The starting design is a 65-residue minibinder that lies against its target, a DUF6194 domain-containing protein, mainly through its second and third helices.

Target sequence: MTIDEITDFVSALEGVLAVRPGPGDGSPEIGWGDTFFYHAPDGVVPTAAQPFATIVTKDHPGDAASRLDRPDTFRVNVAAGREEFIRRTGRAPRDPAAGGDPGAGDTVLAHPVYGSLGWLAVVNPGRRTDTALRELLRHAHHLARARHDRRRGTATGDGGPQG

Starting binder sequence: MKREEIIEEFKKLAKEALKKSKSPWAQYYFFEKLQIFRIENIPEDDVDEYFDLAMDLFEEVAAEQ

The two are predicted to dock like this:
């Protein structure tokens, strides 16, 4: 999948807002050319929401292990949550990682920095990860929508098992 | 770290982000620091709870601007 194909797929999900920082919008320059996907059904980035998925096109300080500065290289990052992270990697987010190359293309991997928070990543998604990436993006969107609905449904966050 | 110290740090990170930029870009600065803080300081079982707390505190601090 290309960046545009991923963007089209994710933007077709319910209530998704795609944001691309660029020159002149006040955003940090390090984010220029990246794409951020929010669940934001009113079309406005909420003051306090994280993206459920991102596309990054270059190495960032402290996040260079994927070697994204190679030609035509990008990484899709997905807030998969703990259970999906375990299902895809065979380990808990904070367990020691097995070896492997974080820059390996078309492979579902732990995010090299945010894997400890349950993020997965795919560098240059292709045929091997096409189905998995679509499933991951839908799952992360579902989690983000559920979080949004919970926060809008109660300002105190009381809705847990105790009720 | 104690919960009170974590709250104070979240408010500090929020204020620093809002000095660098206005919404929505302030949250990009906050998000960057928050994620590293959670990795380094928050146990795995607590990361979601403290993320929700951090978002509430960011909204509170932003409303004071």
């Amino acid at each position: 999948m290309t960046i545009d194909e991923i963007t089209d797929f994710v933007s077709a999900l319910e209530g998704v807002l795609a944001v691309r920082p660029g020159p002149g919008d006040g955003s940090p320059e390090i984010g220029w050319g990246d794409t951020f996907f929010y669940h934001a059904p009113d079309g406005v980035v909420p003051t306090a929401a994280q993206p459920f998925a991102t596309i990054v096109t270059k190495d960032h300080p402290g996040d260079a292990a994927s070697r994204l500065d190679r030609p035509d290289t990008f990484r899709v990052n997905v807030a998969a949550g703990r259970e999906e992270f375990i299902r895809r990697t065979g380990r808990a987010p904070r367990d020691p990682a097995a070896g492997g190359d974080p820059g390996a293309g078309d492979t579902v991997l732990a995010h090299p920095v945010y894997g400890s928070l349950g993020w997965l990543a795919v560098v240059n998604p292709g045929r091997r990860t096409d189905t998995a990436l679509r499933e991951l993006l839908r799952h992360a969107h579902h989690l983000a929508r559920a979080r949004h609905d919970r926060r809008r449904g109660t300002a105190t966050g009381d809705g847990g098992p105790q009720g | 770290m104690k919960r009170e110290e974590i709250i104070e740090e979240f408010k500090k990170l929020a204020k620093e982000a809002l000095k660098k930029s206005k919404s929505p870009w302030a949250q990009y600065y906050f998000f960057e620091k928050l994620q590293i803080f959670r990795i380094e300081n928050i146990p795995e079982d607590d990361v979601d709870e403290y993320f929700d707390l951090a978002m509430d505190l960011f909204e509170e601090v932003a409303a004071e601007q």

Helix 2 rests mostly on target loops, touching P28, the stretch from V45 to Q50, and Y114 and L117. Helix 3 turns acidic side chains toward target R82, R147, R150 and R151. Every structure here, and every gain, loss or lack of change, is a computational estimate rather than a measurement. Each mutant is built from and compared with the template, the best design so far, and mutations are always in the binder.

What happens when F31L, E32D and F51H are made together? Both phenylalanines lie against target Q50, F51 also meets target R147, and E32 only grazes target Y114. The mutant ranks lower. It has no reliably modelled pose, so its contacts cannot be read. Losing phenylalanine packing may matter, but no single mutation can be blamed.

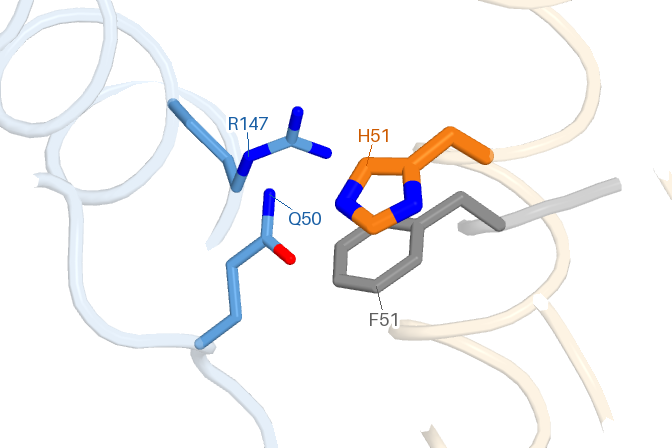
F51H beside target Q50 and R147, with the old side chain gray, the new one orange and target residues blue. In every panel, a dashed line is a polar contact in that particular model; only those that persist from model to model count as bonds in the text.

How does the binder take Y28W, Y29D and Q35A? Both tyrosines touch target P28, and Y28 also reaches target F36. Q35 hydrogen-bonds to target Q50 and leans on Y114 and L117. Predicted binding is weaker, again without a dependable placement. Aromatic rings pack well against proline, so aspartate may be a poor substitute, though the other mutations could also contribute.

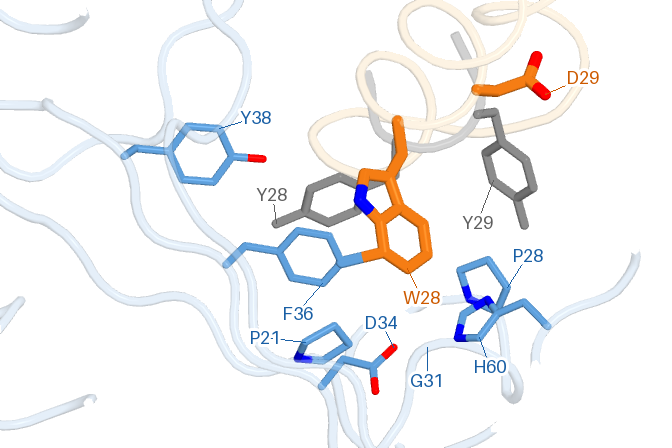
Y28W and Y29D among target residues including P28, F36 and Y38.

What does R38L do? R38 rests against target L117, and its backbone hydrogen-bonds to target R94. This mutant ranks higher and becomes the template. Leucine keeps the backbone bond without touching L117. Elsewhere, binder Q27 gains a hydrogen bond to the backbone of target A49, and binder M55 reaches target R147. Removing a positive charge near R94 may let the binder settle more comfortably.

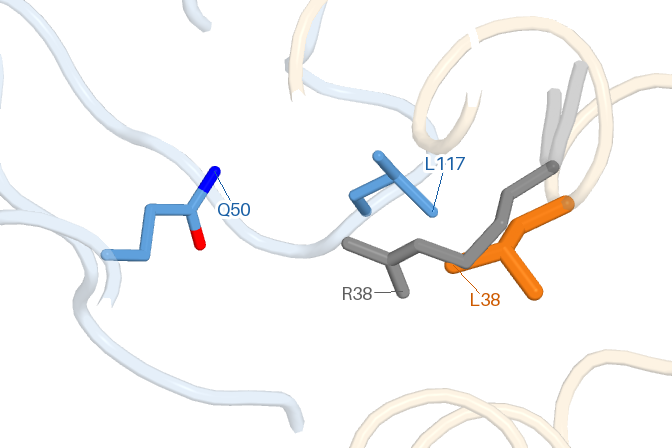
R38L with target Q50 and L117.

How does a ring compare with a charge in D52Y? D52 sits against target R147 and forms salt bridges with it and R150. The result is weaker predicted binding. Tyrosine hydrogen-bonds to both arginines, but binder D48, F51 and M55 lose their contacts with R147. Neutral hydrogen bonds probably cannot replace charge pairing here.

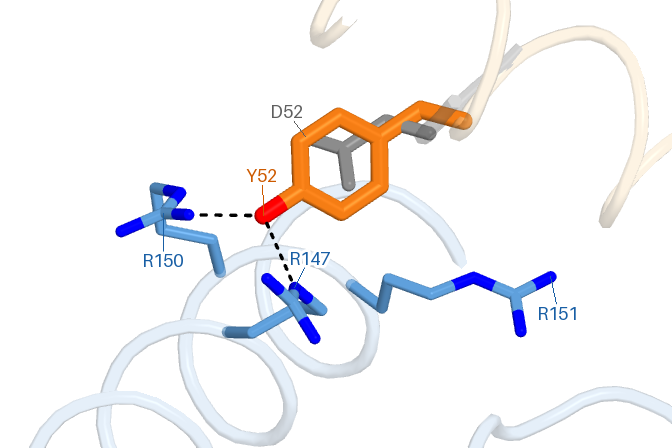
D52Y with target R147, R150 and R151.

What comes of E49Y, where the glutamate has no lasting contact with the target? The ranking is about the same, and the template stays. Tyrosine finds no steady partner either, which is probably why the exchange matters little.

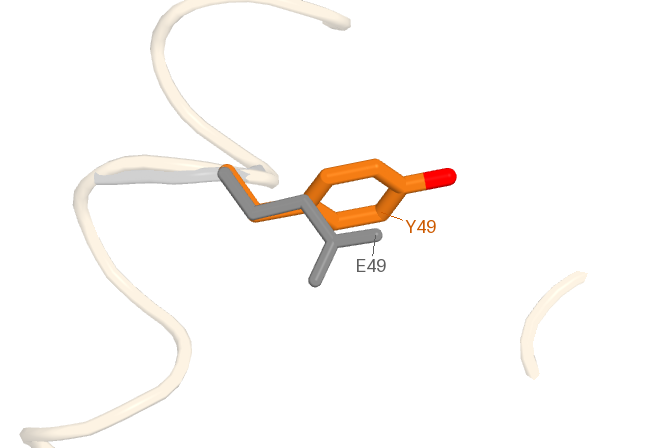
E49Y, with no target residue near enough to draw.

Where do Q35L, E44D and D48E lead? Q35 bonds to target Q50 and touches Y114 and L117. E44 pairs with target R82 and lies against P93 and R94, while D48 pairs with target R147. Predicted binding is essentially unchanged, and the mutations are not kept. L35 retains the packing without the hydrogen bond, D44 still pairs with R82, and E48 switches to target R150. Preserving the charges and much of the packing may be enough.

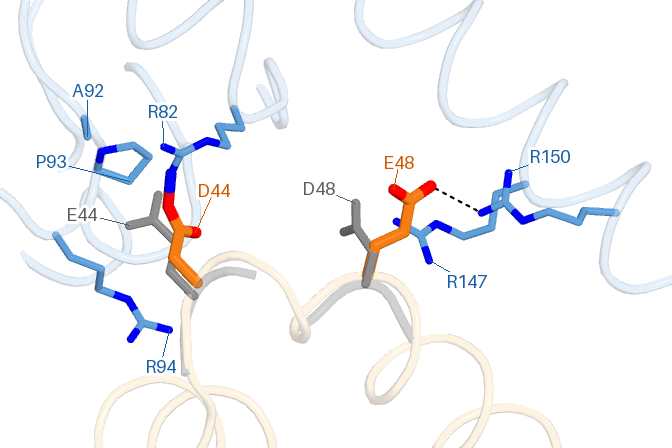
E44D and D48E near target R82, R94, R147 and R150.

What if D52Q puts an amide in place of the acid that pairs with target R147 and R150? The mutant ranks far lower. Glutamine only brushes target R147 and R151, binder D48 loses its salt bridge, and binder Q27 and F31 lose contacts with target A49 and A48, respectively. Together with D52Y, this suggests that position 52 needs its negative charge.

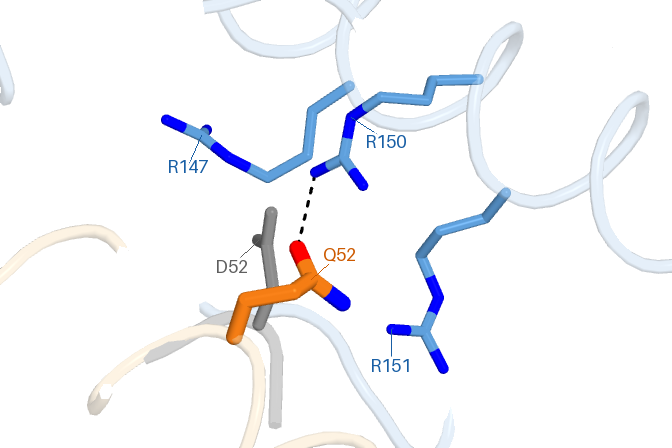
D52Q with target R147, R150 and R151.

How does E59L fare? E59 forms a salt bridge with target R151 and lies along T47 and A48. The mutant ranks about level, so the template keeps glutamate. Leucine preserves the loop packing, and binder D52 picks up a salt bridge to R151, although binder M55 loses contacts with the arginines. D52 may be compensating for the missing acid.

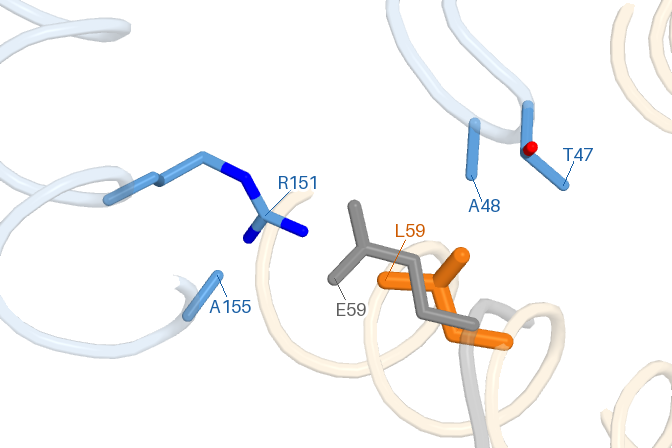
E59L near target T47, A48 and R151.

What is the effect of an added methyl group in S23T? S23, in a binder loop, just skims target T47. Predicted binding is stronger, and T23 joins L38 in the template. Threonine now packs against T47, and binder M55 gains contact with target A49. The methyl group plausibly fills a small gap.

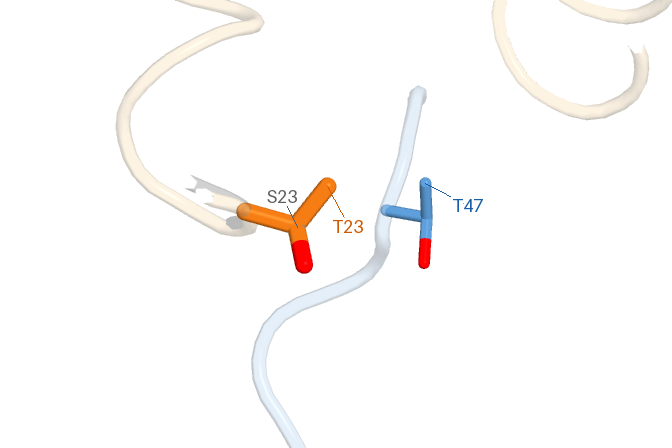
S23T beside target T47.

What follows from T23S, Q27I and F58L? T23 touches target T47, while Q27 and F58 both touch target T47 and A48. Q27 also hydrogen-bonds to the target backbone at P46 and A49. Predicted binding is much weaker. I27 packs against A48 and A49 without those bonds, and S23 and L58 scarcely reach the loop. The combination appears to loosen the hold on this loop from several sides.

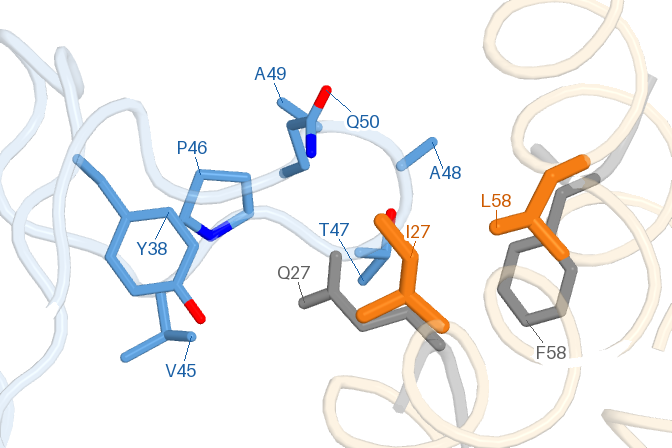
Q27I and F58L along target V45 to Q50.

And how about Q27L, I39N and V47Q? Q27 bonds to the target backbone, I39 packs against target S116 and L117, and V47 also meets L117. This mutant ranks far below the template. L27 touches only target A48, N39 hydrogen-bonds to S116, and Q47 lies against target R94. Binder Y28 and F31 lose packing too. Both the missing backbone bonds and the lost nonpolar contact with L117 are plausible causes.

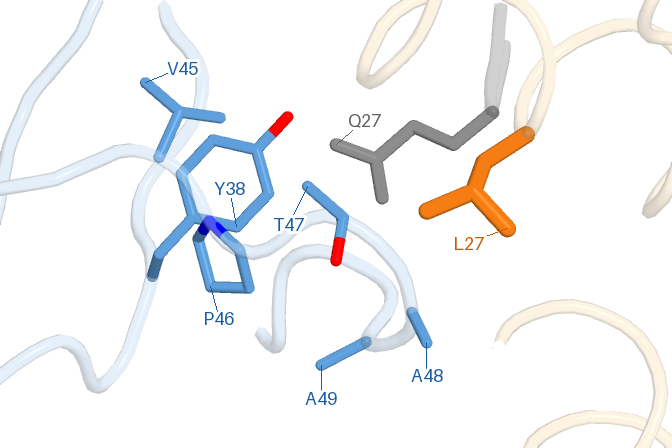
Q27L with target Y38 and V45 to A49.

What does F58L do alone, replacing the ring that lies on target T47 and A48? Predicted binding hardly moves, and F58 stays. Leucine still touches A48, while binder M55 loses target A49. The ring seems dispensable, so F58L by itself is unlikely to explain the large drop seen alongside T23S and Q27I.

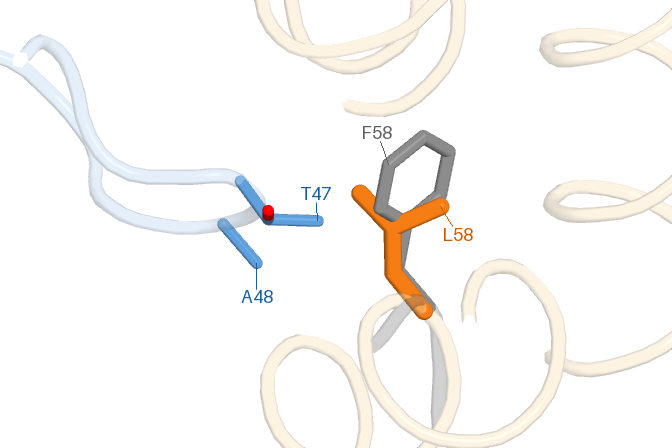
F58L with target T47 and A48.

How do Q27G, E49Y and F58L behave together? Q27 bonds to the backbone of target P46 and A49, E49 has no steady partner, and F58 covers target T47 and A48. The mutant ranks lower. Glycine merely grazes T47, while L58 still meets the loop and Y49 remains free. Since the other two mutations are each neutral alone, losing the glutamine side chain is the likeliest cause.

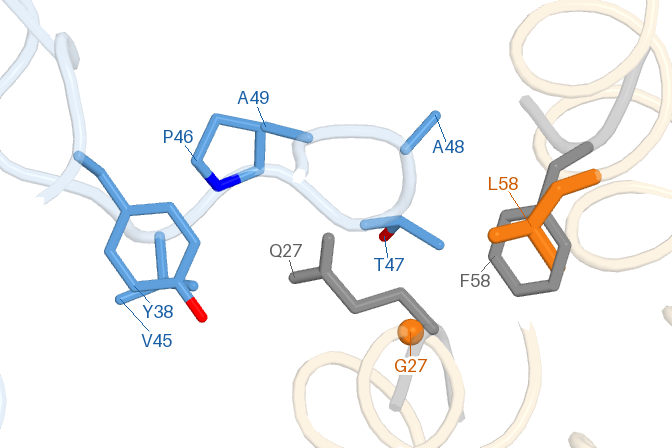
Q27G and F58L with target Y38 and V45 to A49.

What happens when V47A shortens the valine that touches target L117? Predicted binding becomes far weaker. Alanine no longer reaches L117 and only brushes target R94, and binder T23, F31 and M55 lose contacts as well. Such scattered losses suggest that this small nonpolar contact helps seat the whole binder.

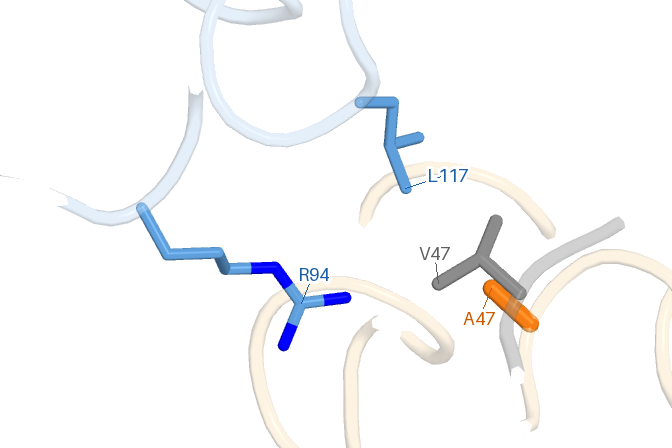
V47A with target R94 and L117.

Where does the combination of Y29L, F58Y and E59F land? Y29 rests on target P28, F58 and E59 meet target T47 and A48, and E59 pairs with target R151. It ranks much lower, and no trustworthy pose emerges. Neighbouring rings might crowd the loop, but there are no contacts to confirm this or separate the mutations.

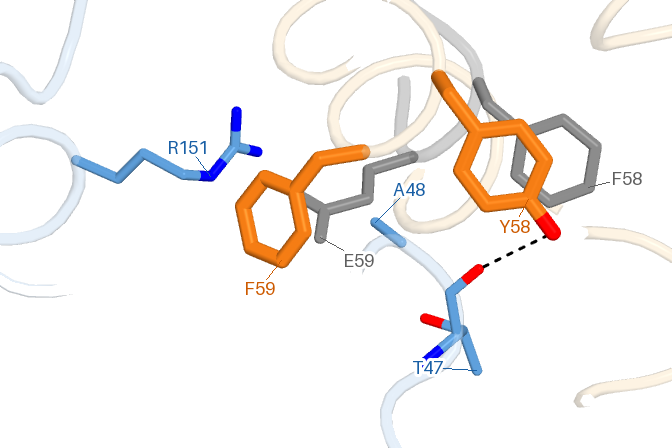
E59F and F58Y with target T47, A48 and R151.

What do K33D, Q35R and M55V bring? K33 has no steady target contact. Q35 bonds to target Q50 and touches Y114 and L117, while M55 spans target A48, A49, R147 and R151. Predicted binding is stronger, and all three enter the template. R35 keeps the glutamine's partners, V55 touches just A48 and R151, and D33 stays free. Binder W25 gains target F36 and V45, and binder I39 gains Y114, although binder D48 loses its salt bridge. Helix 2 may sit more snugly, but the credit belongs to the set.

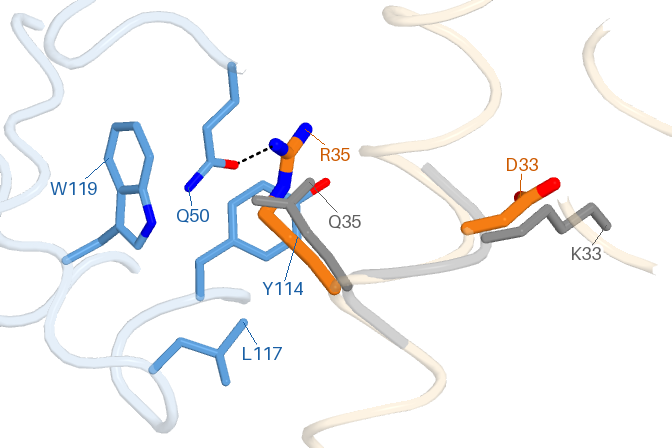
Q35R and K33D with target Q50, Y114, L117 and W119.

How does E59L fare on this template, where E59 touches target A48 and pairs with R151? It ranks about the same and is not adopted. Leucine lies against target T47 and A48, so packing may offset the lost salt bridge.

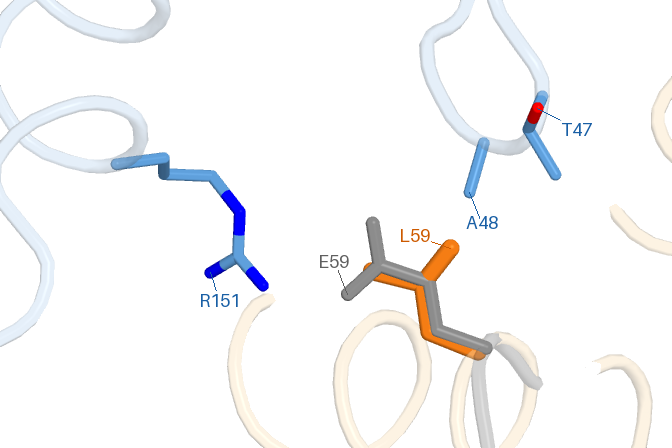
E59L with target T47, A48 and R151.

And what if E59F replaces that same glutamate beside target A48 and R151? The mutant ranks far lower. Phenylalanine touches target T47 and A48, as leucine does, but binder Q27 loses its bond to target A49, and binder W25 trades target F36 and V45 for P21. Because leucine is tolerated, the lost charge is an unlikely explanation. The bulkier ring may instead shift the binder.

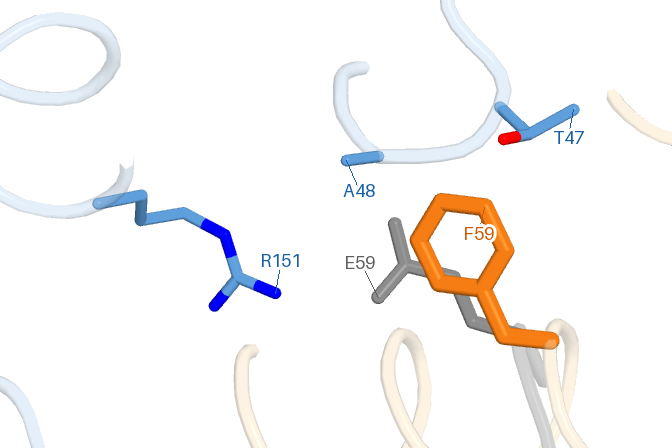
E59F with target T47, A48 and R151.

The best design overall carries S23T, K33D, Q35R, R38L and M55V. It ranks far higher than the start, and its interface is predicted with confidence.

Final binder sequence: MKREEIIEEFKKLAKEALKKSKTPWAQYYFFEDLRIFLIENIPEDDVDEYFDLAVDLFEEVAAEQ

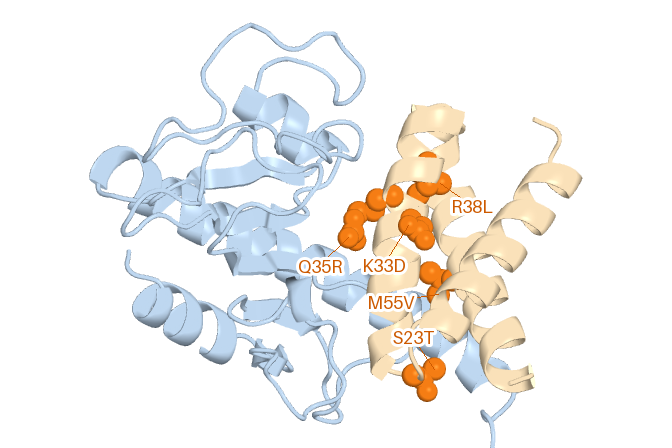
The whole final complex, with the target pale blue, the binder pale orange and side chains that differ from the start as orange spheres.

Against this target, the predictions most clearly favor an acid at binder position 52, facing target R147, R150 and R151, and a nonpolar side chain such as valine at 47, large enough to reach target L117. They also favor glutamine at 27 for bonding to the backbone of target P46 and A49, though that evidence comes from combined mutations. Threonine at 23 and leucine at 38 each improve predicted binding, while D33, R35 and V55 are supported only as a group.

The modelled interface also rests on binder W25, Y28 and Y29 around target P28, binder F31 and F51 against target Q50, and binder I39 against target L117, although none is tested alone. There is room to vary position 49, and leucine is tolerated at 58 or 59. The predictions argue against neutralizing position 52, shrinking 47, giving up the hydrogen bonds at 27, or placing phenylalanine at 59.